# Substitutions in a nanobody against a Veillonella STAS-like protein

The target is a STAS-like domain-containing protein from Veillonella.

Target sequence: MPLKQWRNEETVILDFSHAITATHSFLTALLADPIKILGLKSYKQIKIIGANETIRTIIDFVFDTYTN

Starting nanobody, numbered sequentially along the chain: QVQLVESGGGLVQTGGSLRLSCAASGRTSSVKRYGWFRQAPGKEREFVSSISVRFGFPFYANSVKGRFTISRDNAKNTVYLQMNSLKAEDTAVYYCAALVKPTLNPRDPSSYDYWGQGTQVTVSS

All structures and binding effects here are computed predictions, not measurements.

Trial 1. Does P58→Q in the binder's CDR2 favor or disfavor binding? Prediction: neither, so the starting design stays the baseline. P58 hydrogen-bonds through its backbone to target R56, whereas glutamine only grazes that residue. Binder F59 also loses its packing against target T57. Neither contact appears decisive here.

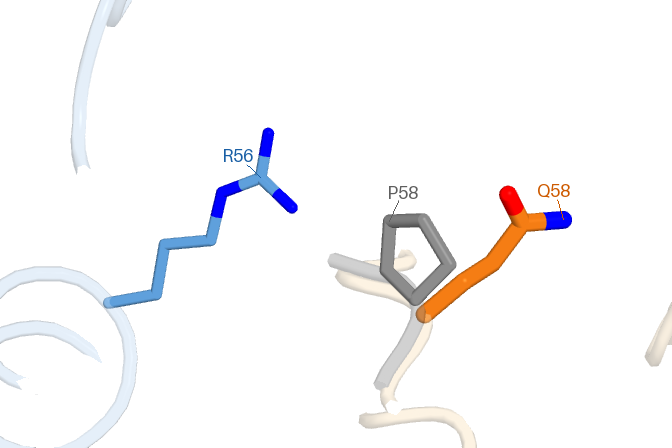
P58→Q beside target R56, with the old side chain in gray, the new one in orange and target residues in blue. The close-ups each come from a single predicted structure, whose polar contacts are dashed; the description keeps to bonds found in a majority of the models.

Trial 2. How would affinity compare with F59→Y in CDR2 and L104→I in CDR3? Prediction: it is lower, and the baseline stands. F59 rests on target E53, R56 and T57. Tyrosine adds hydrogen bonds to target D60 and the backbone of R56 and T57, but binder S52 and P58 lose theirs, and binder F57 leaves target I59. Isoleucine keeps leucine's contact with target F61 but misses I58. The new bonds may not repay these losses.

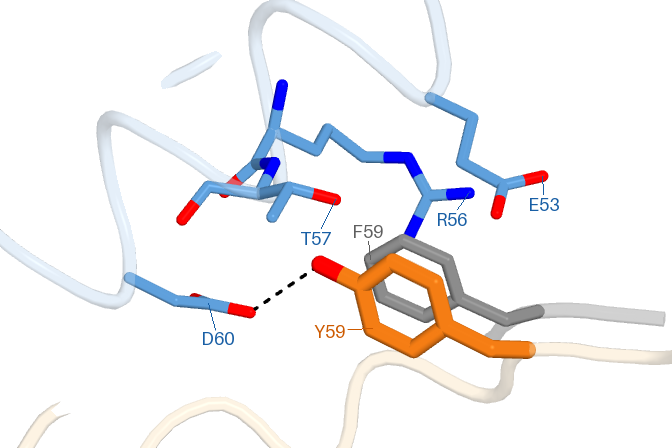
F59→Y with target E53, R56, T57 and D60.

Trial 3. Would F55→L and P58→T, both in CDR2, loosen the binder's hold? Prediction: no, they tighten it, and both enter the baseline. Leucine keeps phenylalanine's contacts with target Y43, I59 and F63, giving up I48. Threonine preserves the backbone hydrogen bond to target R56. A smaller hydrophobic group may fit this patch better, but the contacts show no obvious gain and neither substitution can be credited alone.

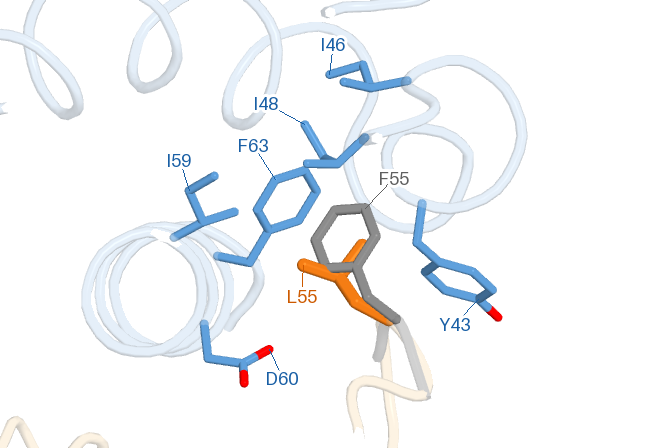
F55→L among target Y43, I48, I59 and F63.

Trial 4. True or false: K32→L in CDR1 with T103→V in CDR3 favors binding? Prediction: true, and both are carried forward. Lysine lies against target D64 and hydrogen-bonds to its backbone, while leucine keeps only the packing. T103 brushes target T57 and F61, and valine brushes only F61. Both substitutions remove polar groups that cost energy to strip of water, which might explain a gain without new contacts.

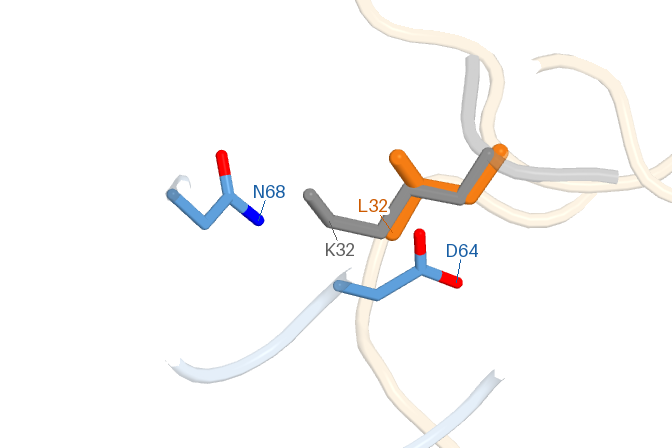
K32→L near target D64 and N68.

Trial 5. Do R54→E and F57→Y in CDR2 help or hinder binding? Prediction: they hinder it greatly, and both are dropped. In the baseline, R54 leans on target Y43, and F57 nestles among target I48, R56, I59 and D60. The variant docks differently, with glutamate hydrogen-bonding to target T54 and tyrosine to target H24, its ring against T57, I58 and F61. Either the charge reversal or a hydroxyl in a snug site could upset the original arrangement.

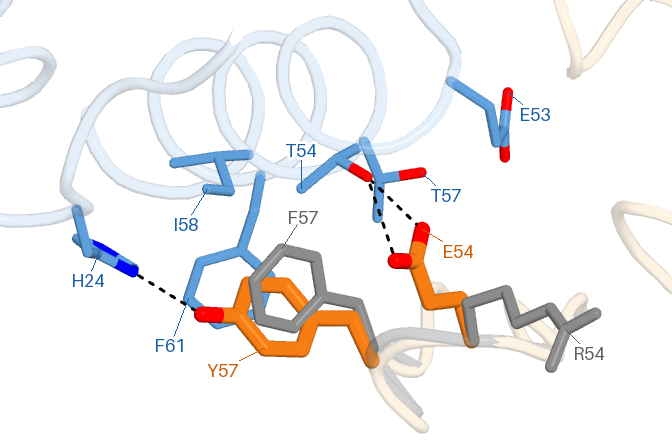
F57→Y and R54→E with target H24, T54, T57, I58 and F61, the old binder laid onto the new pose.

Trial 6. What happens to affinity with L32→K in CDR1 and P102→I in CDR3? Prediction: it falls, so the baseline is unchanged. Lysine turns leucine's packing on target D64 into a salt bridge. Proline sits against target F61, D64 and T65, while isoleucine trades T65 for D60 and adds a backbone hydrogen bond to D64. Binder S52 loses its hydrogen bond to target D60. That loss, or a more flexible CDR3, may outweigh the added bonds.

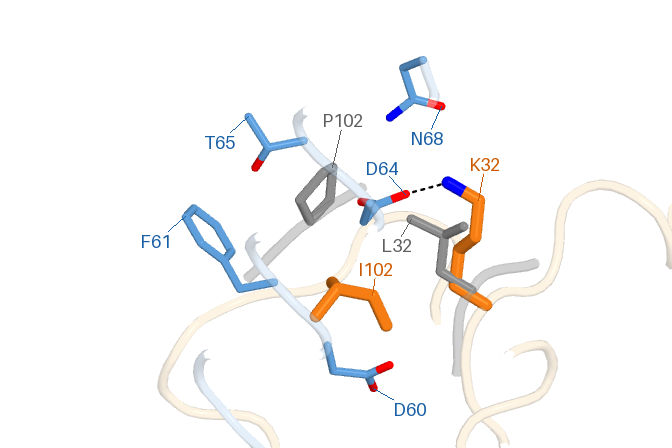
P102→I and L32→K with target D60, F61, D64 and T65.

Trial 7. Would L32→K together with L55→F weaken the hold? Prediction: yes, and the baseline keeps both leucines. Lysine here simply packs against target D64, as leucine does. L55 touches target Y43 and F63 in the current baseline, and phenylalanine adds I48 and I59. The wider contact does not explain the decline, which suggests that at least one of these leucines suits its site better than the original residue.

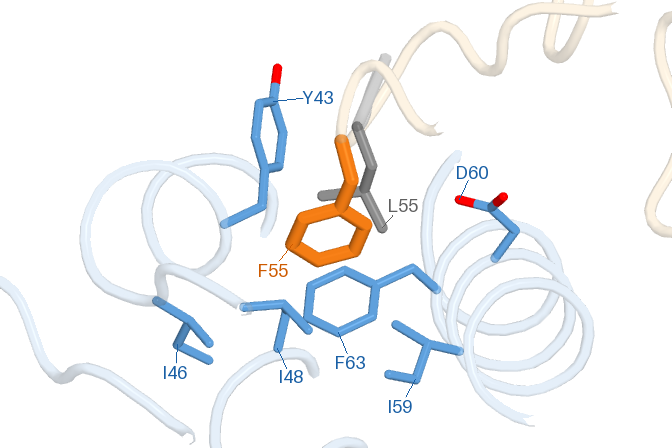
L55→F among target Y43, I48, I59 and F63.

Trial 8. Is it true that V103→P in CDR3 favors binding? Prediction: no, it strongly disfavors binding and is discarded. Both residues make only glancing contact with target F61, but their neighbors change. Binder L104 loses target I58 and F61, and binder P106 loses T57, while binder L55 picks up D60. Proline restricts the backbone, so it probably bends CDR3 away from the target helix.

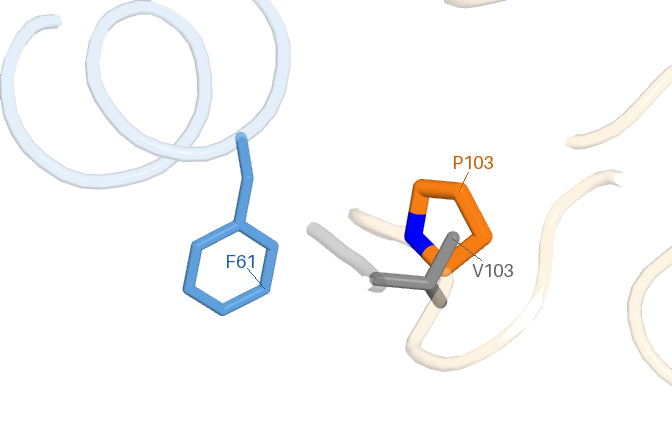
V103→P beside target F61.

Trial 9. Does R54→G in CDR2 favor or disfavor binding? Prediction: it favors binding, and glycine joins the baseline. Arginine packs against target Y43, which glycine hardly reaches, so added contact is not the explanation. Glycine may let the loop settle more comfortably, or spare the cost of confining a long, charged side chain.

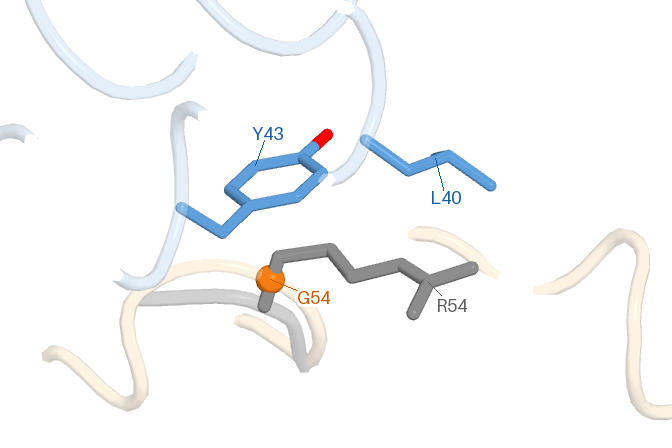
R54→G near target L40 and Y43.

Trial 10. How would a binder differing only by R107→L in CDR3 compare? Prediction: its affinity is lower, so arginine stays. R107 forms a salt bridge with target E53, whereas leucine finds no lasting partner. Because this substitution comes alone, it is good evidence that pairing with the target's acidic side chain contributes.

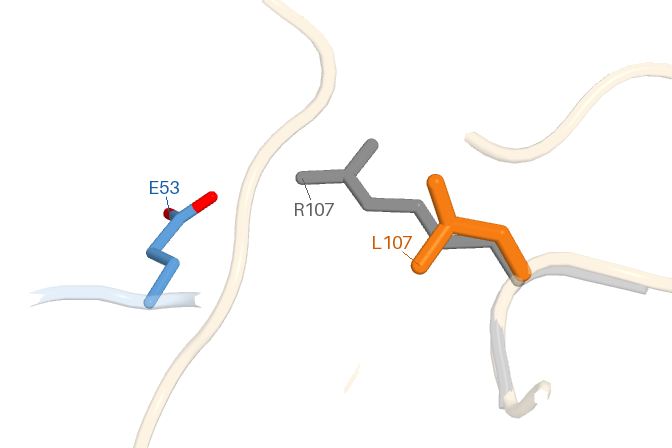
R107→L with target E53.

Trial 11. Would you expect G54→P and T58→S in CDR2 to loosen the hold? Prediction: yes, by a lot, and neither is kept. Proline packs on target Y43 where glycine only skims it, and serine retains threonine's backbone hydrogen bond to target R56. These contacts do not account for the drop. Proline may strain the loop, though the loss of threonine's methyl group could also matter.

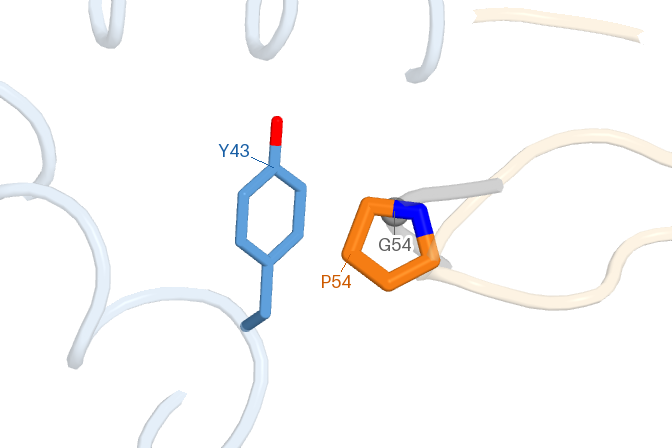
G54→P beside target Y43.

Trial 12. True or false: P102→D with R107→K in CDR3 improves binding? Prediction: false, binding is much weaker and the baseline holds. P102 normally rests on target F61, D64 and T65, and R107 pairs with target E53. The variant has no reliable pose, so its contacts are unknown. Aspartate would plausibly be repelled by D64, and lysine, though still positive, may not reproduce arginine's geometry.

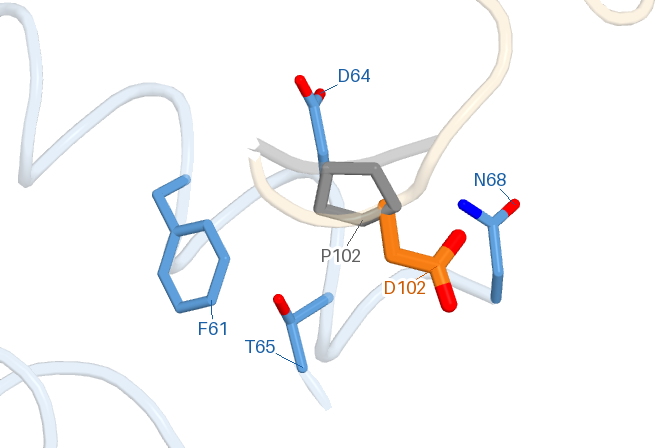
P102→D near target F61, D64 and T65, the variant laid onto the earlier design's pose.

Trial 13. Do P102→N and P106→I in CDR3 help or hinder binding? Prediction: neither, and the baseline keeps its prolines. Asparagine retains packing on target F61 and D64, and hydrogen-bonds to T65 and the backbone of F61. Isoleucine meets target T57 as proline does, and binder Y60 gains a backbone hydrogen bond to target E53. The new bonds may offset lost rigidity, so proline is apparently not essential at either position.

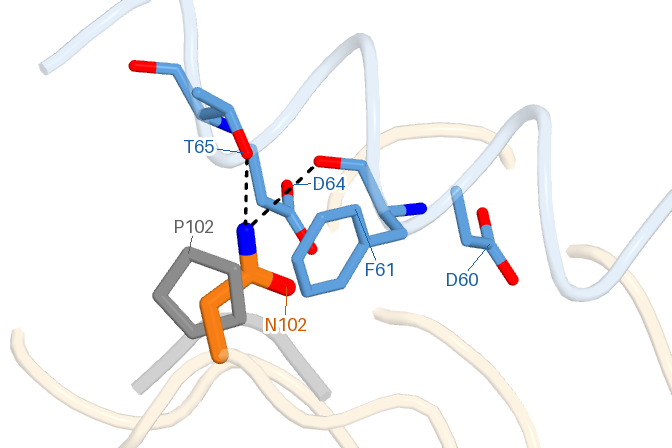
P102→N with target D60, F61, D64 and T65.

Trial 14. What would P102→Y alone do to affinity? Prediction: it lowers it sharply, so proline remains. Of proline's partners, target F61, D64 and T65, tyrosine keeps only F61. Binder L104 also comes away from target I58 and F61. The large ring probably cannot fit without displacing the neighboring part of CDR3.

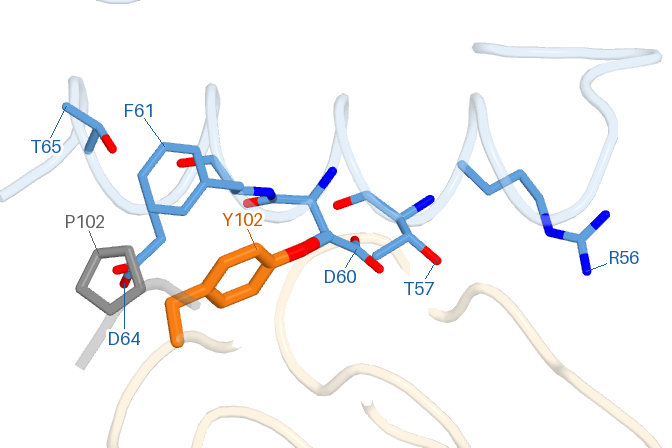
P102→Y with target D60, F61, D64 and T65.

Trial 15. Would S52→R and F57→N in CDR2 loosen the binder's grip? Prediction: yes, severely, and both are set aside. S52 hydrogen-bonds to target D60, and F57 covers target I48, R56, I59 and D60. No trustworthy pose emerges for the variant. Arginine may be too long for serine's place despite its complementary charge, and asparagine offers little of phenylalanine's hydrophobic surface.

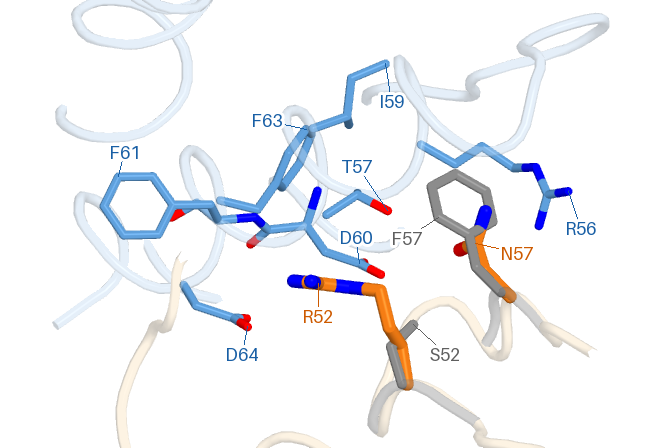
F57→N and S52→R near target R56, I59 and D60, the variant laid onto the earlier design's pose.

Trial 16. Is it true that R33→P in CDR1 with G54→N in CDR2 favors binding? Prediction: no, the pair strongly disfavors it and is not adopted. In the baseline, R33 makes a salt bridge with target D60, while G54 scarcely meets target Y43. The variant's placement is too uncertain to read contacts from. Proline cannot form that bridge and may distort CDR1, but asparagine could share the blame.

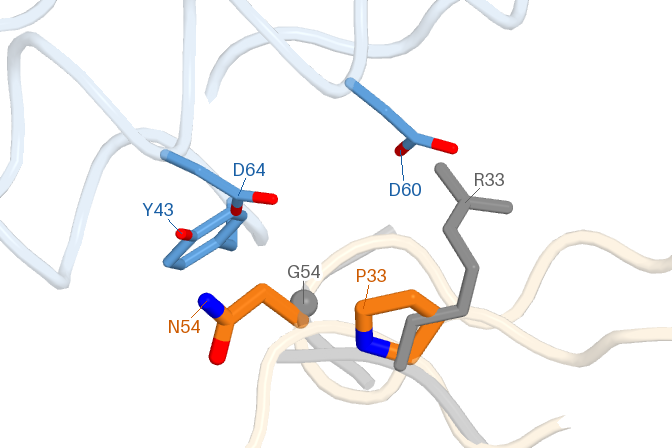
G54→N and R33→P near target Y43, D60 and D64, the variant laid onto the earlier design's pose.

Trial 17. Do L32→D in CDR1 and L55→F in CDR2 favor or disfavor binding? Prediction: they strongly disfavor it, leaving the baseline in place. Aspartate lies against target D64 as leucine does, but brings two negative charges together. Phenylalanine again adds target I48 and I59 to leucine's Y43 and F63. The drop exceeds that of trial 7, which also has F55. This is consistent with charge repulsion, although the baselines differ at position 54.

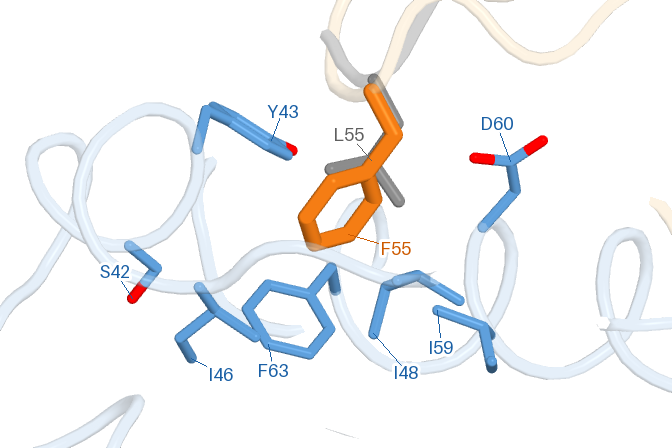
L55→F with target Y43, I48, I59 and F63.

The best design overall comes from trial 9. It carries K32→L, R54→G, F55→L, P58→T and T103→V, and is predicted to bind far better than the start, with a confidently modelled interface.

Final sequence: QVQLVESGGGLVQTGGSLRLSCAASGRTSSVLRYGWFRQAPGKEREFVSSISVGLGFTFYANSVKGRFTISRDNAKNTVYLQMNSLKAEDTAVYYCAALVKPVLNPRDPSSYDYWGQGTQVTVSS

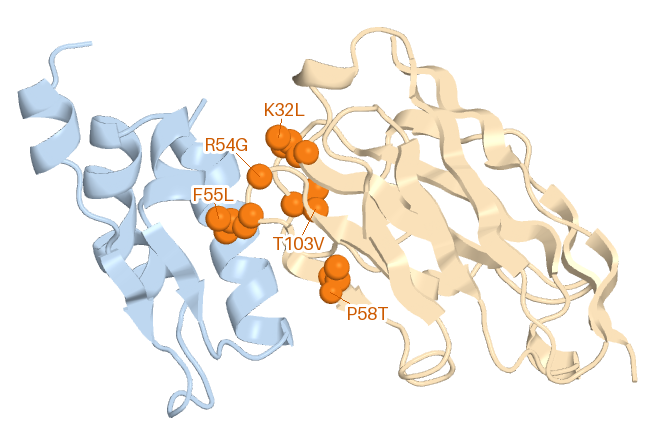
The final complex, with the target in pale blue, the binder in pale orange and side chains that differ from the start as orange spheres.

What does this target want from a binder? The predictions favor covering the helical stretch from target E53 to T65 with hydrophobic side chains while pairing two of its acids. Binder R107 meets target E53, and binder R33 and the small, polar S52 meet target D60. Beside target D64, they favor leucine at binder position 32 over either charge tried, though always alongside another substitution.

In CDR2, the favored design uses aromatic F57 against target I48, R56, I59 and D60, and F59 against E53, R56 and T57. Leucine at binder position 55 is enough for target Y43 and F63, and glycine is preferred at 54. Binder T58 reaches target R56 through its backbone. In CDR3, the predictions favor a compact, uncharged residue at 102, with L104 against target I58 and F61 and P106 against T57.

They argue against bulk at binder position 102, proline at 103 and giving up the charge at 107. Less directly, they also warn against acids near target D64, proline at binder 33 or 54, and polar replacements for F57. Extra contacts alone are a poor guide, since none of the predicted gains here comes with a new one at the substituted positions.